# Side-chain recognition between a minibinder and a DUF3343 protein

The target is a DUF3343 domain-containing protein from Eubacteriales.

Target sequence: MSECYLSLVSLTYAYKAKESLRRRGISCRIVYTPEHLHTRGCGYSVAVQGDCERAARVLRQDGIKILN

Starting binder sequence: MEELIERLIDELGVEDPRLREYVRAQLRRELYHGLLEDIMAEARRQGIPEPSARTKARIFMRMFGPYLRAIVRMLRREVEAEEAAASD

The predicted pose of the binder on its target:
Amino acid sequence: MSECYLSLVSLTYAYKAKESLRRRGISCRIVYTPEHLHTRGCGYSVAVQGDCERAARVLRQDGIKILN
Amino acid sequence: MEELIERLIDELGVEDPRLREYVRAQLRRELYHGLLEDIMAEARRQGIPEPSARTKARIFMRMFGPYLRAIVRMLRREVEAEEAAASD
């Protein structure tokens, strides 16, 4: 089962993203990867199973910036 | 920025000193990475270009309160897990 990771600027936005996806029926987990902090953000991502492109579109429609 | 952070911790009702330290560190990181910018933009939209720390906290809690409460819950679990591991 494959997962995709959508990186976010902050943990607050990770929780906002999770709620945004939940409202659209997309389940996800918030994951922390400290090494992502070397450039931007706090190293938080949402891990989405399945349609990654749809998940990314939902987040962008809700005004949530995706770093990757 | 420290006055804003302390007001937010108080608004979130965090009393445990160790949890307060974790929340403080996390809030500092959040504000530095762009949330302060979002709050300032909202204040300008409301006609308050130079908001007080109290006003910033009010706006922040209105915009992001539910997500911050979720973060506090997550950090509490981490503190509790660390304490349980230290007791073994």

All structures and binding changes described here are computational predictions, not experimental observations.

## 1. Q26Y and F60A

The binder's Gln26, in helix 2, only grazes target Leu11, while its Phe60, in helix 4, has no stable target contact. Together, Q26Y and F60A count as a predicted winner over the start, and this candidate becomes the working design.

Tyr26 packs against target Leu11 and hydrogen-bonds to target Thr12. Elsewhere, binder Tyr67 gains target Glu19, while binder Glu30 and His33 lose target Leu11 and Gly41, respectively. The new ring may help in this setting, but its effect cannot be separated from that of F60A.

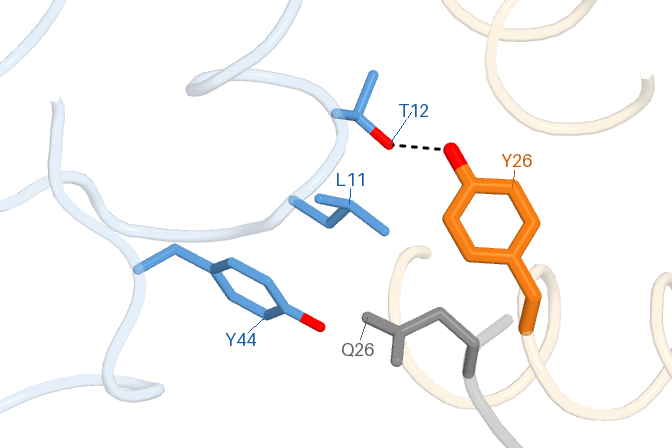
Q26Y is shown with the old side chain gray, the new one orange, and target Leu11, Thr12 and Tyr44 blue. Only one of the repeated predictions is pictured each time, with dashes for its possible hydrogen bonds; only those that persist from model to model count as bonds in the text.

## 2. L35A and D38L

In binder helix 3, Leu35 rests against target Thr12 and Tyr13, and Asp38 hydrogen-bonds to that same tyrosine. With L35A and D38L, predicted affinity is sharply down from the working design.

No reliable bound structure emerges. Alanine covers less surface and a leucine side chain cannot hydrogen-bond, so both holds on target Tyr13 are probably weakened.

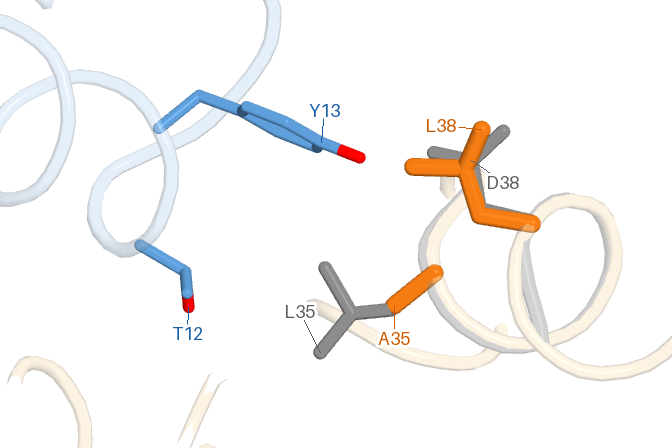
L35A and D38L are overlaid on the working design's pose beside target Thr12 and Tyr13.

## 3. F64A and I71V

In binder helix 4, Phe64 covers target Thr12 and Tyr13, and Ile71 meets target Leu11, Thr12 and Tyr15. Given F64A and I71V, the candidate is expected to fall far short of the working design in binding.

Its placement on the target is uncertain. Both edits remove nonpolar surface, though losing a whole ring probably costs more than shortening isoleucine by one carbon.

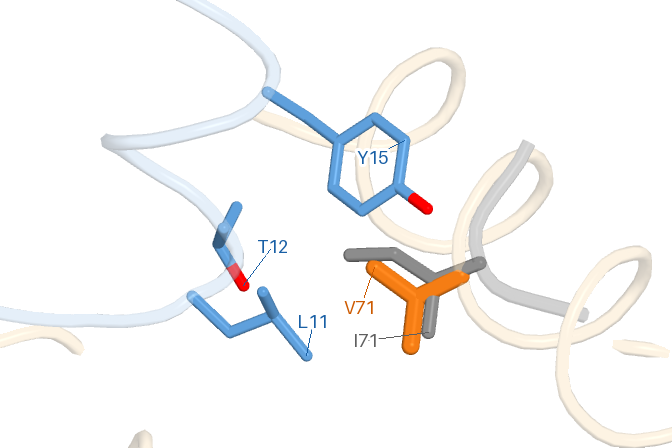
I71V appears with target Leu11, Thr12 and Tyr15.

## 4. Y26F, E30I and L35I

Binder Tyr26 touches target Leu11 and hydrogen-bonds to Thr12, binder Glu30 bonds to target Ser10 and Thr12, and binder Leu35 lies against target Thr12 and Tyr13. Introducing Y26F, E30I and L35I brings a steep decline in predicted binding.

The complex cannot be modelled with confidence. The first two edits remove hydrogen-bonding groups, which may leave the target's hydroxyls and backbone without partners.

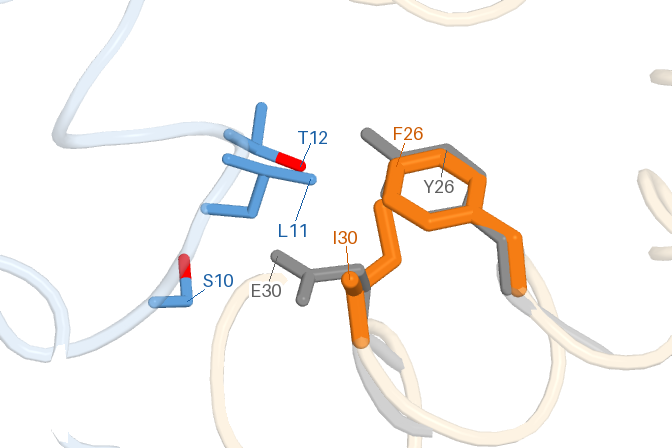
E30I and Y26F are superimposed on the working design's pose near target Ser10, Leu11 and Thr12.

## 5. D38V and M74V

Binder Asp38 hydrogen-bonds to target Tyr13, whereas binder Met74 merely brushes target Leu11 and Tyr15. Computed binding after D38V and M74V is far worse than that of the working design.

There is no dependable structure to inspect. Valine cannot replace the aspartate's bond, and its branched side chain is relatively unfavorable in helices, so both recognition and folding could suffer.

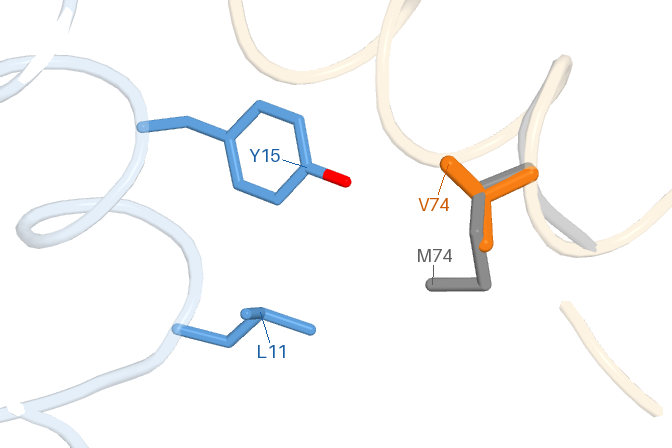
M74V is laid onto the working design's pose beside target Leu11 and Tyr15.

## 6. E30F and F64Y

The binder's Glu30 bonds to target Ser10 and Thr12, and its Phe64 sits against target Thr12 and Tyr13. When it comes to E30F and F64Y, predicted binding gets much worse.

The binding geometry is unresolved. A bulky ring plausibly fits poorly where a carboxylate accepted hydrogen bonds, and the hydroxyl added to the binder at position 64 may carry its own cost.

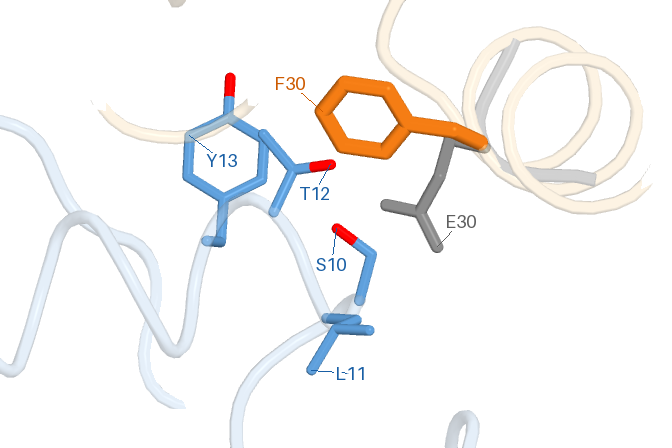
E30F is overlaid on the working design's pose with target Ser10, Leu11, Thr12 and Tyr13.

## 7. G65K, Y67F and A70E

Binder Gly65 makes no lasting target contact, binder Tyr67 spans target Tyr15, Lys16 and Glu19, and binder Ala70 touches target Tyr15. The combination of G65K, Y67F and A70E is a predicted loser against the working design.

Phe67 and Glu70 keep the same partners and Lys65 gains none, but binder Leu35 loses target Thr12. A carboxylate against target Tyr15 may be unfavorable, although the contacts offer little explanation.

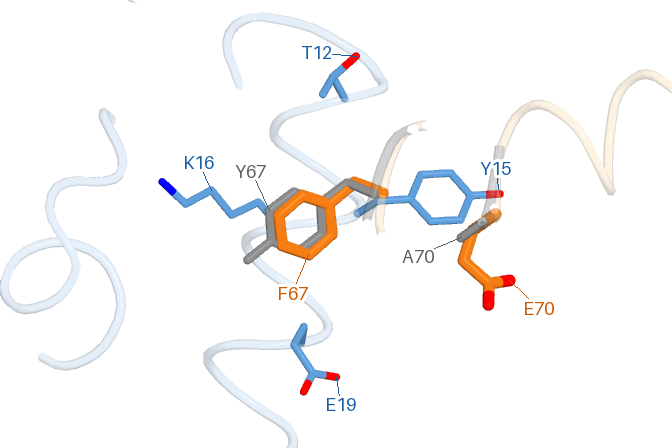
Y67F and A70E appear with target Thr12, Tyr15, Lys16 and Glu19.

## 8. D10E and G34A

Neither Asp10, in binder helix 1, nor Gly34, in the loop after helix 2, contacts the target consistently. With D10E and G34A, predicted affinity is up, and both edits enter the working design.

Binder Glu10 still has no stable contact, Ala34 lightly touches target Val9 and Ser10, and binder Glu30 regains its bond to the backbone of target Leu11. A subtle adjustment of the loop or helix may be responsible, but neither edit is tested alone.

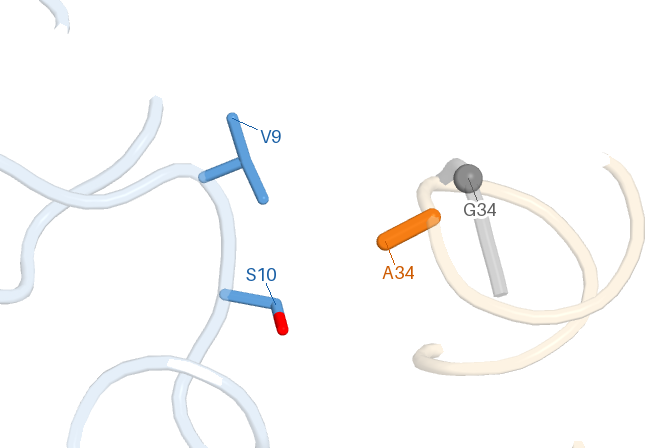
G34A is shown beside target Val9 and Ser10.

## 9. Y26F and L35Y

Binder Tyr26 lies against target Leu11 and bonds to Thr12, while binder Leu35 covers target Thr12 and Tyr13. Given Y26F and L35Y, the candidate is expected to bind far less well than the working design.

Phe26 retains target Leu11 but lacks the hydrogen bond, and Tyr35 retains target Thr12 but loses Tyr13. Either loss could matter, and a flat ring may be the wrong shape for the space leucine fills.

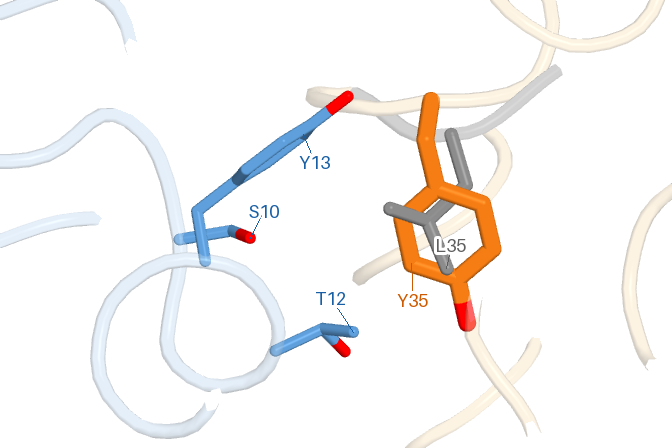
L35Y appears with target Ser10, Thr12 and Tyr13.

## 10. F64L, A70L and I71V

Along binder helix 4, Phe64 contacts target Thr12 and Tyr13, Ala70 contacts target Tyr15, and Ile71 contacts target Leu11, Thr12 and Tyr15. Introducing F64L, A70L and I71V produces no appreciable shift in predicted binding, so the working design stands.

Leu64 and Val71 both lose target Thr12 while keeping their other partners, and Leu70 adds target Glu19. All three remain nonpolar, and packing gained in one place may offset packing lost in another.

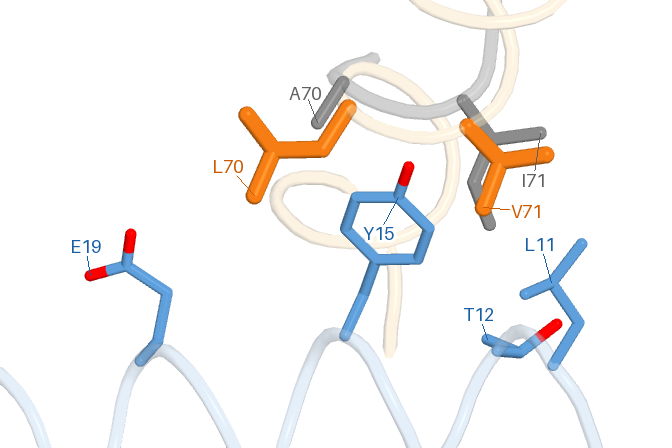
I71V and A70L are shown with target Leu11, Thr12, Tyr15 and Glu19.

## 11. P66G, Y67F and A70E

Binder Pro66 has no persistent target contact, binder Tyr67 lies across target Tyr15, Lys16 and Glu19, and binder Ala70 also meets that tyrosine. Modelled binding after P66G, Y67F and A70E is much poorer than that of the working design.

No trustworthy arrangement is obtained. Two of these edits also occur in candidate 7, and a flexible glycine may add to any cost of theirs by loosening helix 4.

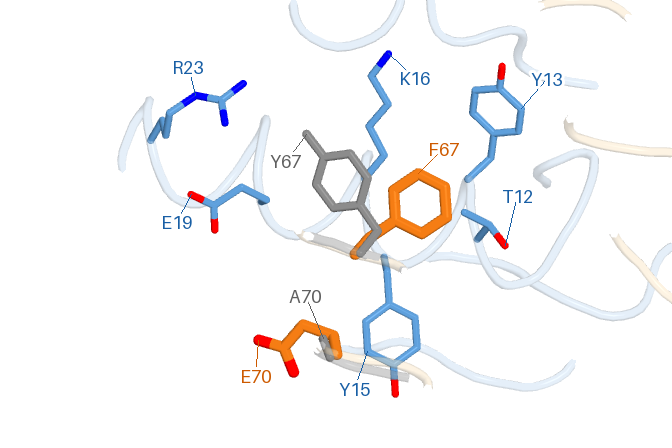
Y67F and A70E are superimposed on the working design's pose near target Tyr15, Lys16 and Glu19.

## 12. L35V and I71W

Binder Leu35 packs against target Thr12 and Tyr13, and binder Ile71 against target Leu11, Thr12 and Tyr15. As for L35V and I71W, predicted binding gets far weaker.

The candidate cannot be placed reliably. Valine may be too short to do the leucine's job, while tryptophan may crowd a space suited to isoleucine.

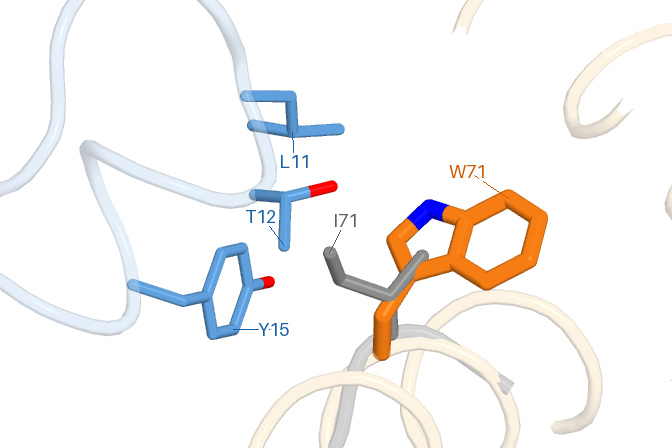
I71W is laid onto the working design's pose among target Leu11, Thr12 and Tyr15.

## 13. E30Q, Y67I and I71V

Binder Glu30 hydrogen-bonds along target Ser10 to Thr12. Binder Tyr67 covers target Tyr15, Lys16 and Glu19, and binder Ile71 meets target Leu11, Thr12 and Tyr15. The set of E30Q, Y67I and I71V rates as a predicted loser by a wide margin.

Its contacts cannot be assigned with confidence. Glutamine removes the charge and exchanges an acceptor for a donor, which may disturb the hydrogen bonds, and isoleucine lacks tyrosine's reach.

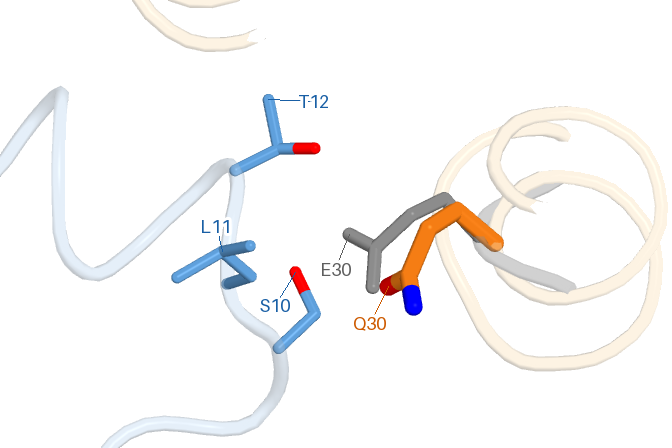
E30Q is overlaid on the working design's pose beside target Ser10, Leu11 and Thr12.

## 14. F64M, Y67L and I71M

The binder's Phe64, Tyr67 and Ile71 together cover target Leu11, Thr12, Tyr13, Tyr15, Lys16 and Glu19. With F64M, Y67L and I71M, computed affinity is far down.

No convincing complex results. The replacements are all hydrophobic, which suggests that shape matters too: two rings are gone, and flexible methionines may pack less firmly.

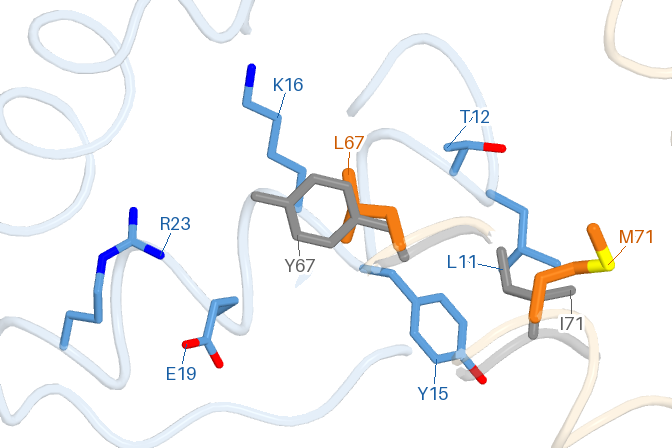
Y67L and I71M are superimposed on the working design's pose near target Leu11, Thr12, Tyr15, Lys16 and Glu19.

## 15. Y26H and M74I

Binder Tyr26 contacts target Leu11 and bonds to Thr12, while binder Met74 skims target Leu11 and Tyr15. Given Y26H and M74I, binding is expected to fall far below that of the working design.

His26 keeps target Leu11 without the hydrogen bond, and Ile74 grazes only target Tyr15. The missing bond may matter in this setting, but so may placing a branched residue in helix 4.

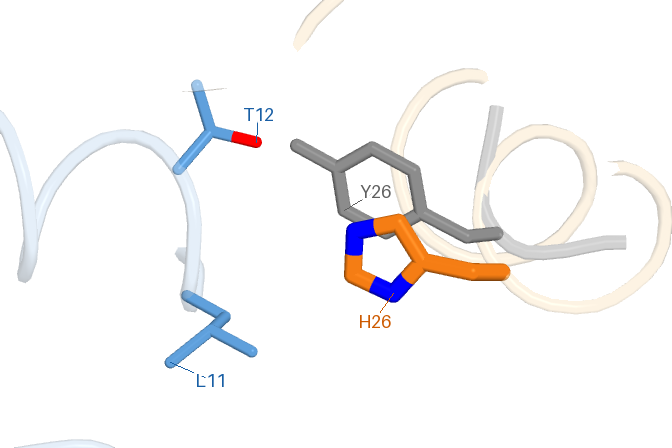
Y26H appears beside target Leu11 and Thr12.

## 16. A34I and I71V

Binder Ala34 just reaches target Val9 and Ser10, and binder Ile71 rests on target Leu11, Thr12 and Tyr15. Introducing A34I and I71V gives a decline in predicted binding.

Ile34 now packs against target Val9, Ser10 and Tyr13, while Val71 loses target Thr12. Added contact is no guarantee of a gain: isoleucine may strain the loop, or Val71 may lack compensation available in candidate 10.

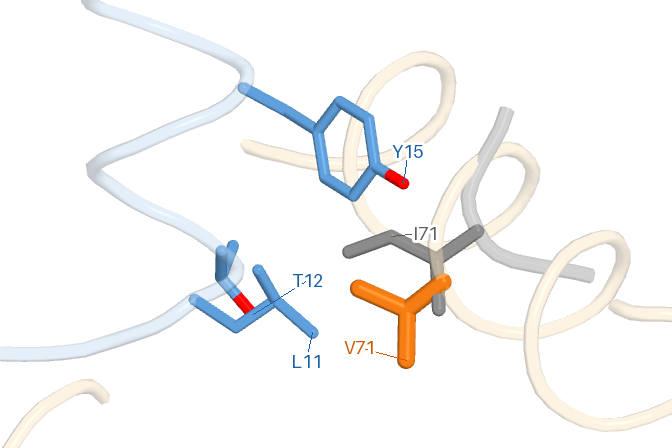
I71V is shown among target Leu11, Thr12 and Tyr15.

## 17. Y26E, H33F and Y67F

Binder Tyr26 engages target Leu11 and Thr12, binder His33 has no stable partner on the target, and binder Tyr67 spans target Tyr15, Lys16 and Glu19. Predicted binding after Y26E, H33F and Y67F is far worse than that of the working design.

Glu26 only brushes target Leu11 and Tyr44, Phe33 finds no lasting contact, and Phe67 loses target Glu19. Binder Ala34 and Met74 gain packing against target Tyr13 and Leu11, respectively. A charge beside that nonpolar leucine may contribute to the loss.

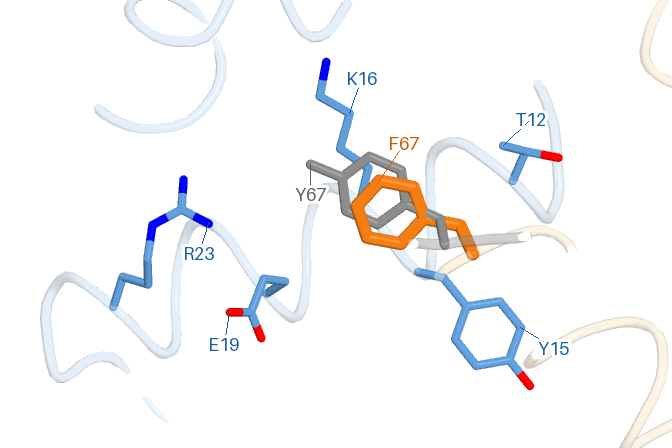
Y67F appears with target Tyr15, Lys16 and Glu19 and their neighbors.

## 18. Y26Q, E30D and A34G

Binder Tyr26 touches target Leu11 and bonds to Thr12. Binder Glu30 bonds to the target's Ser10 and Thr12 side chains and its Leu11 and Thr12 backbone, and binder Ala34 grazes target Val9 and Ser10. When it comes to Y26Q, E30D and A34G, predicted binding gets better, and this candidate becomes the working design.

Asp30 packs against target Ser10 and Leu11 and bonds to both the side chain and backbone of target Thr12. Gln26 rests on target Leu11, and Gly34 has no steady contact. The shorter carboxylate may seat the binder more snugly, making the tyrosine's bond dispensable.

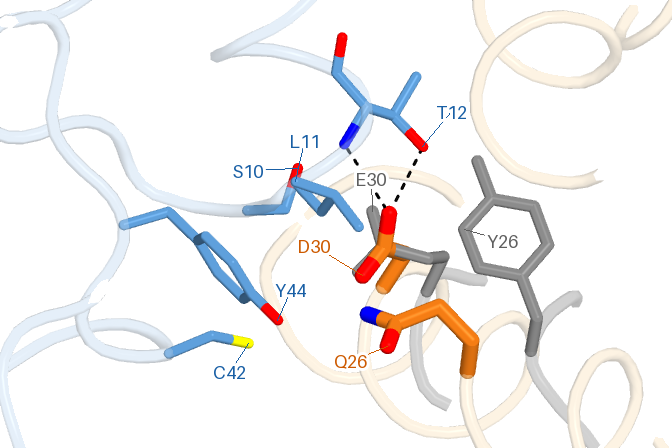
E30D and Y26Q are shown with target Ser10, Leu11, Thr12, Cys42 and Tyr44.

## The resulting design

Candidate 18 is the best overall, with predicted binding far better than the start. Binder positions 26 and 34 are back to their starting residues, leaving D10E, E30D and F60A. Of these, only Asp30 contacts the target, which makes it a plausible contributor, although no candidate isolates it.

Final binder sequence: MEELIERLIEELGVEDPRLREYVRAQLRRDLYHGLLEDIMAEARRQGIPEPSARTKARIAMRMFGPYLRAIVRMLRREVEAEEAAASD

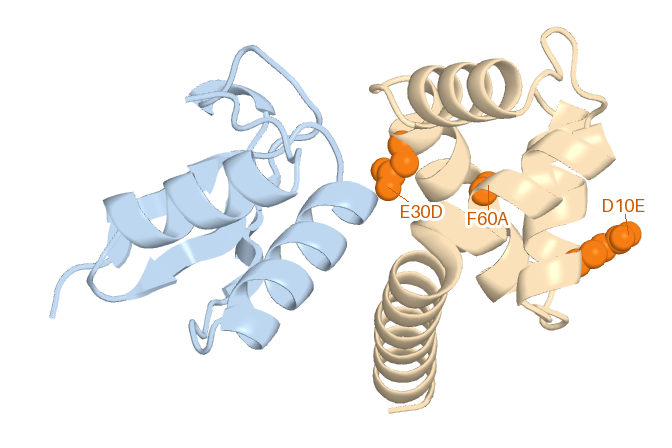
The final complex is shown with the target pale blue, the binder pale orange, and side chains that differ from the start as orange spheres.

## What this target wants

The predictions favor a binder that surrounds target Thr12 with hydrogen bonds and nonpolar packing. Binder position 30 calls for a carboxylate, with aspartate in the best design. Binder Leu35 and Phe64 cover target Thr12 and Tyr13, while binder Asp38 gives that tyrosine a polar partner. Further along helix 4, binder Tyr67, Ala70 and Ile71 gather around target Tyr15, with Tyr67 extending to target Lys16 and Glu19.

Some latitude remains. Binder position 26 can meet target Leu11 with glutamine or tyrosine, depending on the accompanying residues, and position 34 suits glycine or alanine. Leucines at binder positions 64 and 70 with valine at 71 are tolerated as a set.

The predictions disfavor candidates that remove the binder's carboxylate at 30 or 38, replace Leu35, Tyr67 or Met74, shrink position 64 to alanine, or put glutamate at 70 or tryptophan at 71. Because every candidate combines edits, these warnings apply most firmly to the combinations examined.